# Fitting a nanobody to an HTH LytTR-type domain

A phenylalanine sits on a helix among valine, leucine and a second phenylalanine, with polar and charged residues nearby. This is the site on our target, an HTH LytTR-type domain-containing protein from Bacillales. Every structure here, like every gain, loss or tie, is computed rather than measured.

The target: MHILSVTSCPDGLSGIYNLSVDAVNYMEGDSAQRRVVIYTLTDVFYMPGSIKFWQTALNNSGYAFADIDRNILVNSANVKLLDSDKKEAYFDYEIKKQSQRCGIAFHKYKVHELFIRTFNPDVVIR

The starting nanobody: QVQLVESGGGLVQAGGSLRLSCAASGSDISDNIVGWYRQAPGKQRELVAAIGYGNFKAYADSVKGRFTLSRDNAKNTVYLQMNSLKPEDTAVYYCNVNADDSYWGQGTQVTVSS

This is the structural model for those sequences.
């Protein structure tokens, strides 16, 4: 339902694109450049600001973006598979060597597993 | 350093209710994940409920529909409202911030009699 105004390059030279929040798999903070890197299944986008600001804005807009590790926000609804041995979240059910993934801080794994199961009950846990 | 104090436990008949409190001092926990855990004698500590940033909440299947989380940021406190209590809910209940295994309080005993 919500749309982000993003760029496809870090310096803004691409101009502005409209990106559905539903397409966002995760975000990574780049505090040195004061921007957020946004990952969809196929593409990378950029917007200004901090992880904390965007987590606040998105979660107050009905989304469940979780800070699963330092500087990483995952869209809980898009996590399709959790690997409990490696403590990793994946955005596809069939996992290959180059599959997009996010590491979950080991001490937070169980809490994030519970949250992700709540917001995506079809998640596979292996 | 965050200090956590659990309270609100006691003895209650099956079907009854209790409200547990997790009061924090030393640091503001309003932006943190707070989890409620319980440990029955001879069993491992288990996560039963968690409240995250932006007040999103999750519950273990064994308590879903009976337990409710809330947060009062002005009091730096998280509450666990436990309704329709069963003897199998008997345990020491602990709260924990950000799943930090180095910080466990004394807990609060909940005993549900049949």
């Amino acid at each position: 339902m919500h749309i982000l105004s993003v760029t496809s390059c870090p310096d803004g030279l691409s101009g502005i694109y409209n990106l559905s929040v539903d397409a966002v798999n995760y975000m990574e903070g780049d505090s040195a450049q004061r921007r957020v890197v946004i990952y969809t299944l196929t593409d990378v986008f950029y917007m200004p600001g901090s992880i904390k600001f965007w987590q606040t804005a998105l979660n107050n807009s009905g989304y469940a973006f979780a800070d699963i590790d330092r500087n990483i926000l995952v869209n809980s609804a898009n996590v399709k598979l959790l690997d409990s041995d490696k403590k990793e979240a994946y955005f596809d059910y069939e996992i290959k060597k180059q599959s997009q993934r996010c590491g979950i801080a080991f001490h937070k794994y169980k809490v994030h597993e519970l949250f992700i199961r709540t917001f995506n009950p079809d998640v596979v846990i292996r | 350093q965050v200090q956590l104090v659990e309270s609100g436990g006691g003895l209650v008949q099956a079907g009854g209710s209790l409200r547990l409190s997790c009061a924090a001092s030393g640091s503001d926990i309003s932006d943190n994940i707070v989890g409620w855990y319980r440990q029955a004698p001879g069993k491992q500590r288990e996560l039963v409920a968690a409240i995250g940033y932006g007040n999103f909440k999750a519950y273990a299947d064994s308590v879903k529909g009976r337990f409710t989380l809330s947060r009062d940021n002005a009091k730096n406190t998280v509450y666990l409202q436990m309704n329709s209590l069963k003897p199998e809910d008997t345990a020491v209940y602990y709260c924990n911030v950000n799943a930090d295994d180095s910080y466990w309080g004394q807990g609060t005993q909940v005993t549900v009699s049949s």

Numbering runs sequentially along each chain, not by an antibody scheme. At the start, binder I33, L47, A50, F56 and A58 cover the target patch of V111, L114, F115, T118 and F119. Binder Y53 hydrogen-bonds to target T56, and binder D61 forms a salt bridge with target R117. Each trial makes substitutions in the current lead, the best binder so far, and is compared with it.

## CDR2 against the target helices

Do Y53H, K57M and A58I together make this a weaker binder? Yes, a far weaker one is predicted. No reliable pose emerges, so we cannot see what replaces the contacts of Y53 with target Q55 and T56, or of A58 with target L114, F115 and T118. This trial cannot single out a culprit.

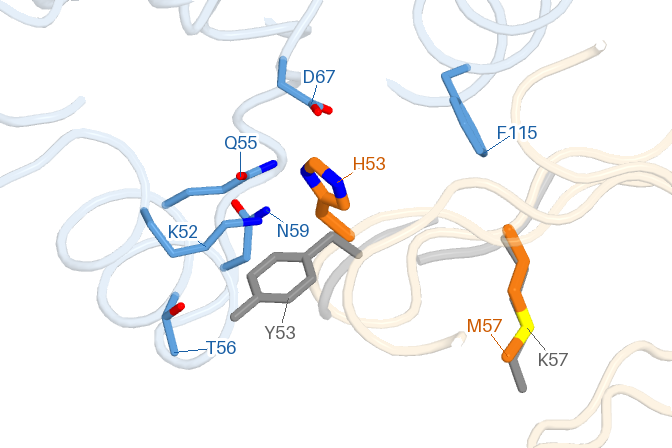
Y53H and K57M are overlaid on the earlier pose near target Q55, T56 and F115, with old side chains gray, new ones orange and target residues blue. Each close-up shows one of several predicted models, with close polar atoms joined by dashes; only those that persist from model to model count as bonds in the text.

Does A58L alone affect binding? It seems to: predicted binding weakens sharply. Alanine's methyl group rests against target L114, F115 and T118, whereas leucine yields no convincing complex. Even a hydrophobic patch, it appears, can lack room for a larger hydrophobic side chain.

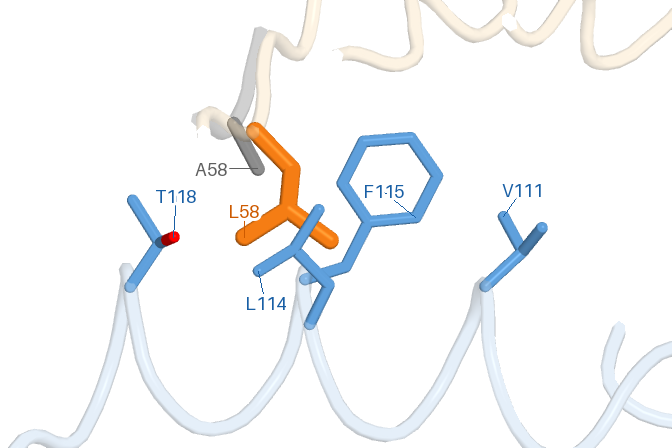
A58L is overlaid on the earlier pose beside target V111, L114, F115 and T118.

How do G52V, G54H and Y59W alter recognition of the target? Modelled recognition worsens. Where the glycines made little contact, valine meets target F115 and histidine hydrogen-bonds to target T56, while the tryptophan stays peripheral. However, binder I33 and A50 lose target F115, which may outweigh those gains.

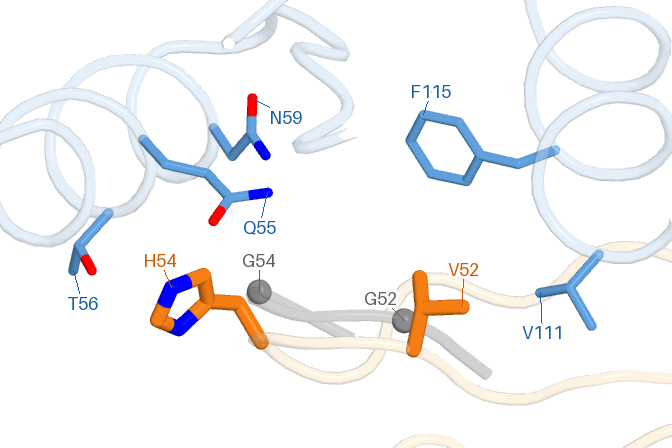
G54H and G52V appear with target T56, V111 and F115.

## CDR3, CDR1 and their neighbours

Would A99R hurt how the binder sticks? No, likely no real effect. This CDR3 alanine only grazes target H107, K108 and V111, and arginine finds no lasting partner, though binder N98 now touches target K108.

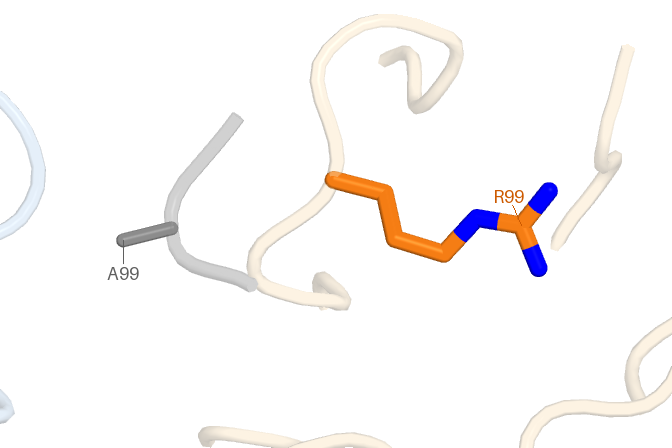
A99R is shown with the old binder overlaid on the new pose.

What is the impact of I33F, Y53G and A99S on binding strength? It is predicted to decrease. In CDR1, phenylalanine keeps isoleucine's contact with target V111 but trades target F115 for K108. Glycine gives up tyrosine's contacts with target Q55 and T56, and serine's new contact with target H107 apparently cannot compensate.

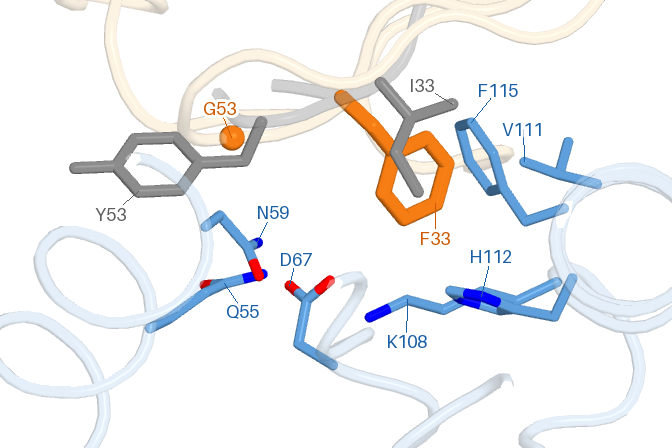
I33F and Y53G appear with target Q55, K108, V111 and F115.

Might I33R, I51A and A99S make a weaker binder? Yes, a much weaker one by prediction, with no dependable pose. A charge where isoleucine met target V111 and F115 is a plausible cause, although trimming binder I51, which hardly reaches the target, could also unsettle the nanobody.

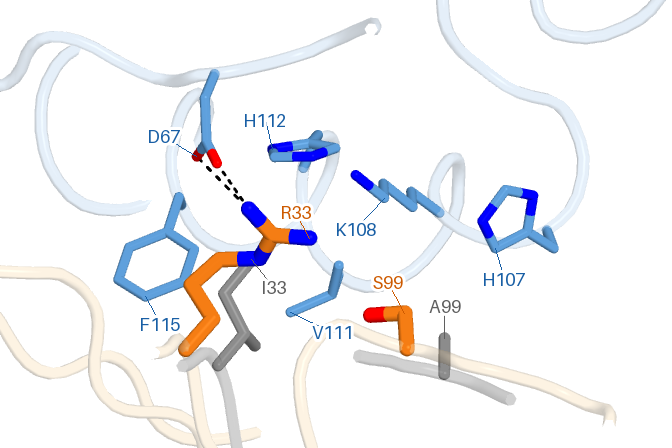
I33R and A99S appear with target H107, K108, V111 and F115.

## The length of CDR2

Do G54L, K57M and Y59F affect binding? They seem to: computed binding weakens. Leucine reaches target N59 and G62, where glycine only brushed the former, and binder D101 picks up target H107. The other two positions remain marginal, so the contacts leave the decline unexplained.

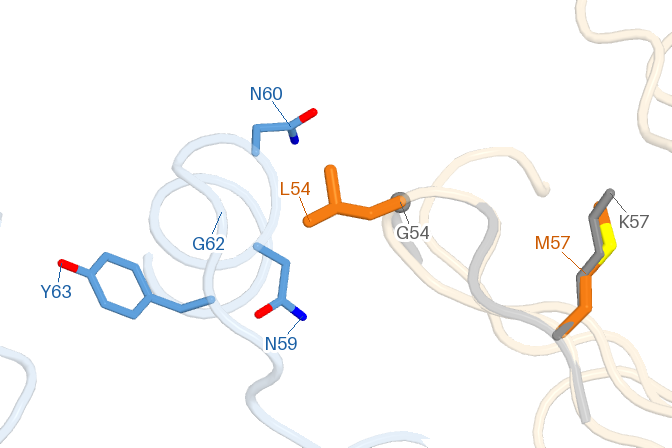
G54L and K57M appear near target N59 and G62, with the old binder overlaid on the new pose.

How do I33M, Y53F and A58N alter recognition? It worsens greatly in the prediction, and no clear pose forms. Phenylalanine lacks the hydroxyl of a tyrosine that bonded to target T56, and methionine reshapes the contact with target V111 and F115. Asparagine may crowd binder position 58, as leucine seemed to, but the effects cannot be separated.

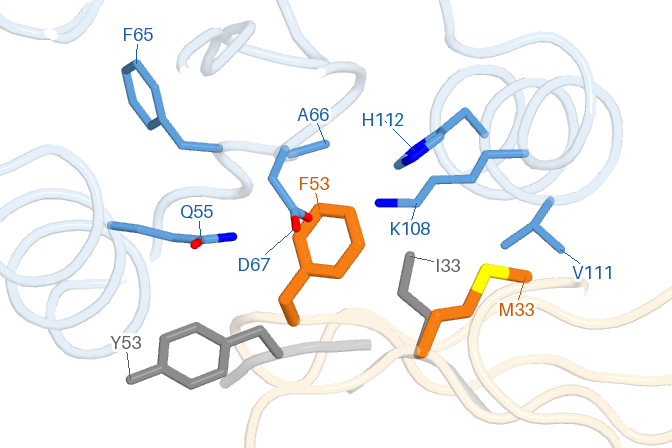
Y53F and I33M are overlaid on the earlier pose near target Q55, V111 and H112.

Would Y59F alone hurt binding? No, little effect is expected. Tyrosine skims target L114 and T118, and phenylalanine still skims the former, so the hydroxyl looks dispensable.

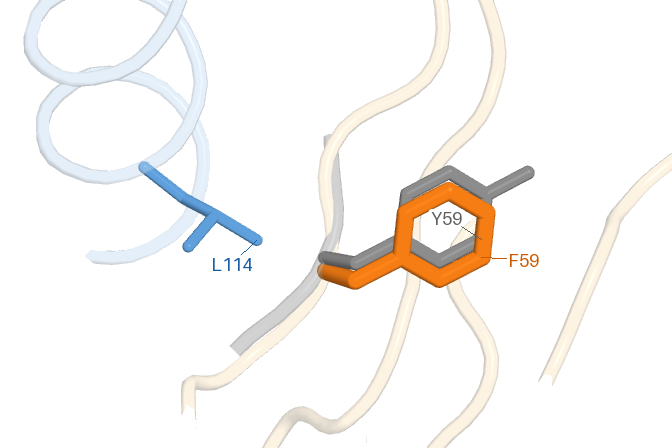
Y59F appears beside target L114.

What does Y59G do to binding strength? Predicted strength falls steeply, and the binder has no trustworthy pose. Tyrosine's faint contacts do not account for this. Since phenylalanine is tolerated, the ring may support the nanobody's own structure next to its A58.

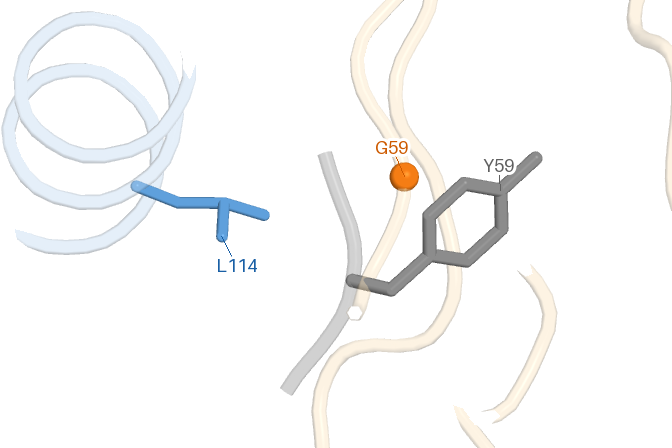
Y59G appears beside target L114.

## The loops facing target H107 and K52

Does N98H make this a weaker binder? Not weaker; it is predicted to be stronger, in fact. Asparagine scarcely reaches target H107 and K108, while histidine lies against target K108 and V111. Its ring probably offers more surface to the valine and to the lysine's hydrocarbon stem. N98H is carried forward into the current lead.

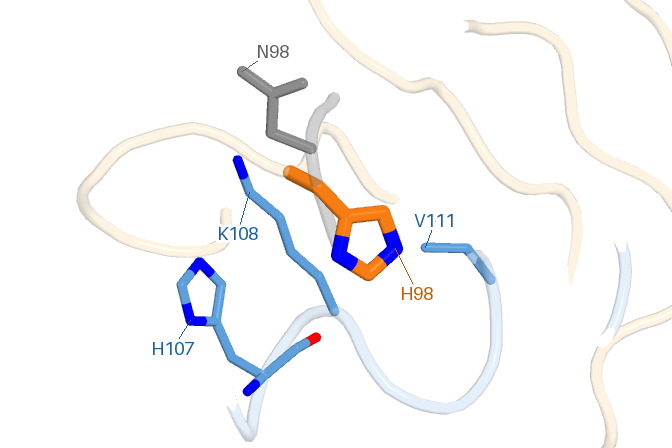
N98H appears with target H107, K108 and V111.

Does D31G affect binding? It doesn't appear to in the model. Glycine loses the aspartate's salt bridge to target K52 and makes no stable contact instead. The bridge may contribute little because water competes for both charges. The current lead keeps D31.

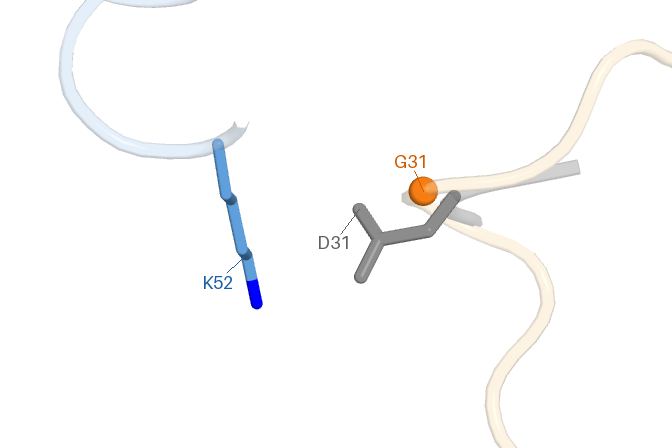
D31G appears beside target K52.

How does Y53L alter recognition? Predicted recognition is essentially unchanged. In the current lead, the tyrosine has shifted onto target A66, H112 and F115, hydrogen-bonding to the histidine. Leucine instead touches target Q55 and makes a backbone hydrogen bond with target N59, while binder H98 gains target H107 and binder A50 gains target V111. The exchange seems even, and tyrosine stays.

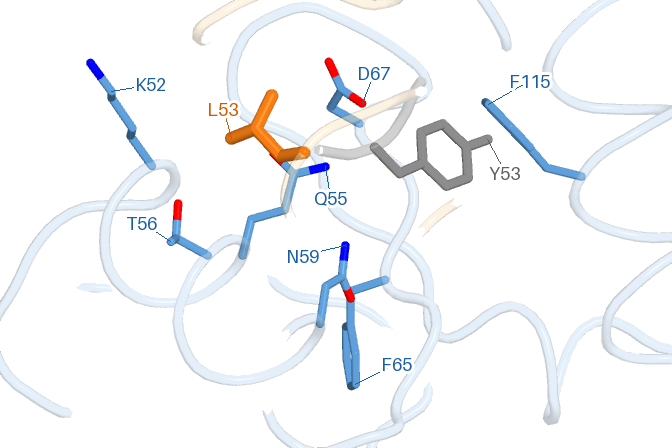
Y53L appears with target Q55, N59 and F115.

Would D100S hurt how the binder sticks? No, the prediction hardly moves. Aspartate and serine both merely brush target H107, so there seems little to gain or lose, and the substitution is not kept.

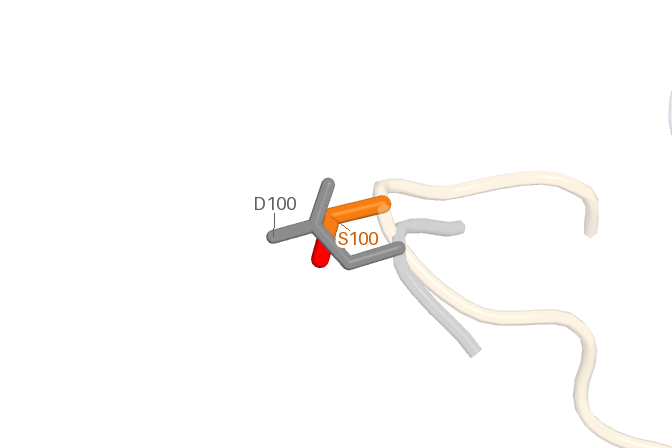
D100S is shown with no target residue close enough to draw.

## CDR2 around target F115

What is the impact of G52F on binding strength? Computed strength increases. Glycine hardly reaches target F115, whereas phenylalanine presses against both target V111 and F115, plausibly filling a hydrophobic gap. Binder A50 moves from target F115 to V111, binder A58 also leaves target F115, and binder Y53 gains contact with target K52 and a hydrogen bond to target T56. G52F joins the current lead.

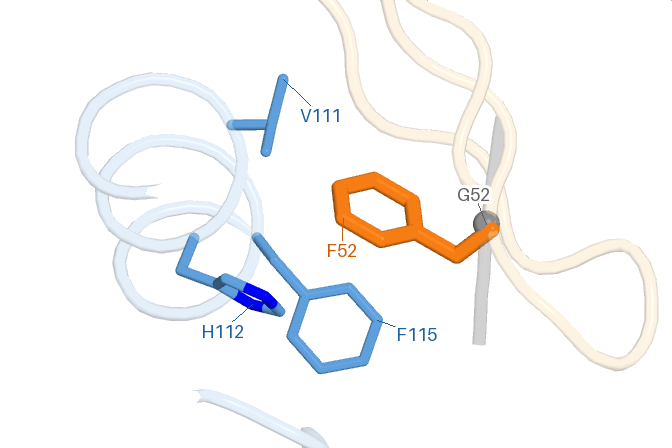
G52F appears with target V111, H112 and F115.

Might A58P make a weaker binder? Yes, a far weaker one is expected. Alanine sits against target L114 and T118, while the proline variant finds no credible pose. Proline adds bulk and removes a backbone hydrogen-bond donor, so it may crowd the interface or distort the binder.

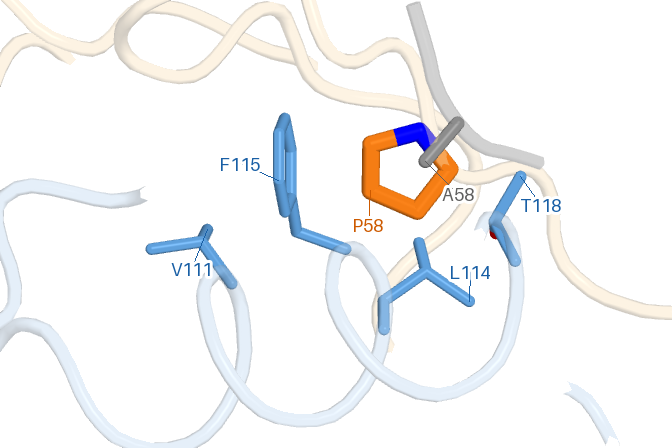
A58P is overlaid on the earlier pose beside target L114, F115 and T118.

Does F52N affect binding? It seems to: modelled binding weakens. Asparagine retains target F115 but loses target V111, and binder Y53 switches its hydrogen bond from target T56 to Q55. Binder I33 and A50 return to target F115, yet a small polar amide appears a poor replacement for the ring, which stays.

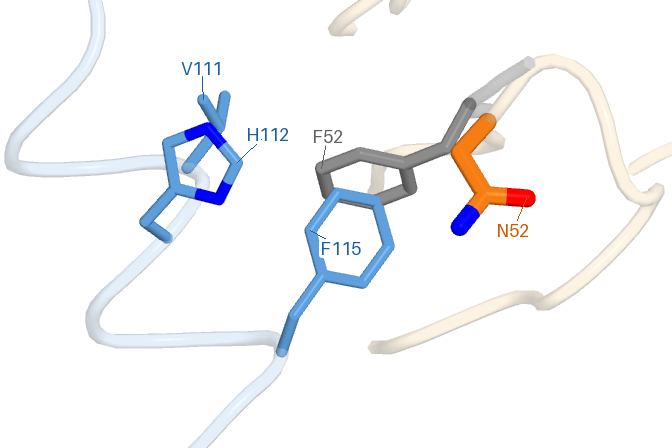
F52N appears with target V111, H112 and F115.

## CDR2 at the polar edge

How do Y53S, G54S and F56L alter recognition? Predicted recognition improves. Binder S53 hydrogen-bonds to target Q55, replacing tyrosine's bond to target T56, and binder S54 bonds to target N60 where glycine had no stable contact. Leucine keeps phenylalanine's partners, target N59, A64, F115 and F119, and binder H98 gains a bond to target H107. Small hydroxyl side chains plausibly suit this edge's amides, but credit belongs to the trio, and all three are carried forward.

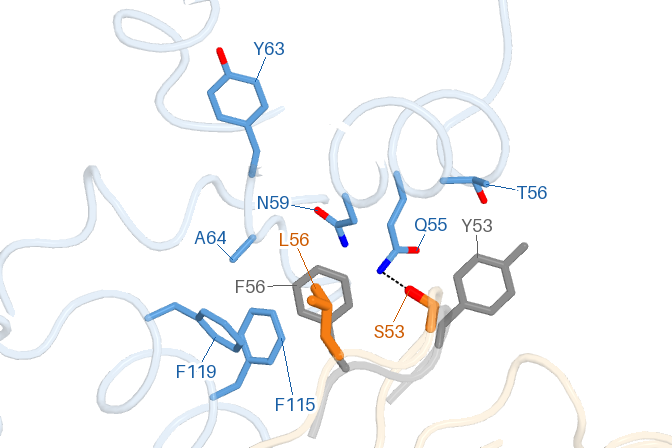
F56L and Y53S appear with target Q55, N59, A64, F115 and F119.

Would S54N hurt binding? No, likely no real effect. Asparagine exchanges serine's hydrogen bond to target N60 for contact with target N59, suggesting that this particular bond is replaceable. Serine stays.

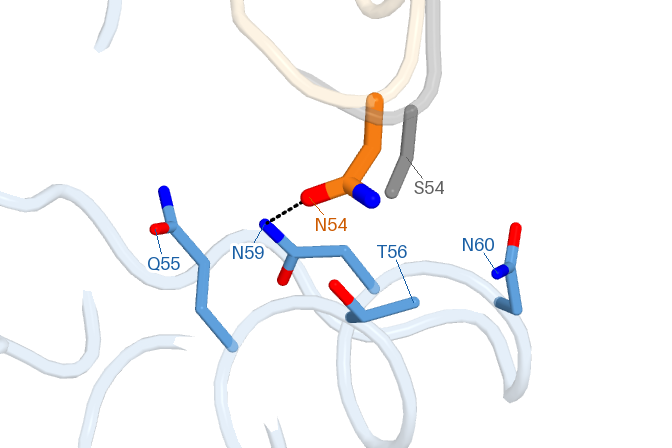
S54N appears with target Q55, T56, N59 and N60.

## The whole interface

The best design carries G52F, Y53S, G54S, F56L and N98H. It is predicted to be far better than the start, with a confidently modelled interface.

Its sequence: QVQLVESGGGLVQAGGSLRLSCAASGSDISDNIVGWYRQAPGKQRELVAAIFSSNLKAYADSVKGRFTLSRDNAKNTVYLQMNSLKPEDTAVYYCNVHADDSYWGQGTQVTVSS

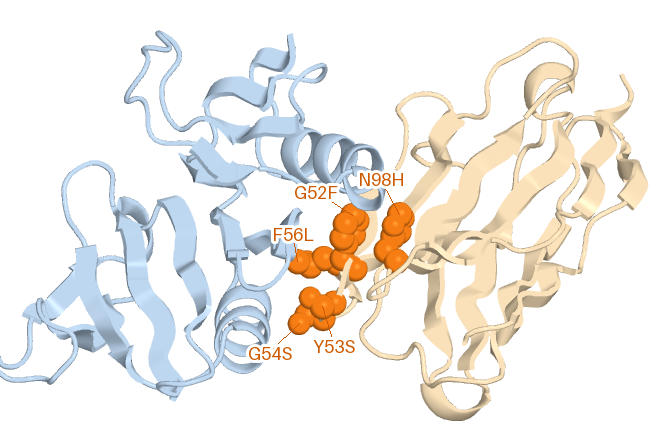
The final complex shows the target in pale blue, the binder in pale orange and side chains that differ from the start as orange spheres.

What does this target want from a binder? The predictions favor hydrophobic cover over target V111, L114, F115 and F119, supplied by binder I33, L47, A50, F52, L56 and A58. The clearest individual gains are phenylalanine at binder position 52 and histidine at 98, the latter reaching target H107, K108 and V111. At the polar edge, binder serines 53 and 54 are favored in combination with L56. Binder D61 keeps its salt bridge to target R117, though no trial tests its worth.

The predictions also favor keeping alanine at binder position 58, an aromatic ring at 59 and, less certainly, isoleucine at 33, which is only ever changed alongside other residues. They argue against larger side chains at 58, glycine at 59 and a small polar replacement for the ring at 52.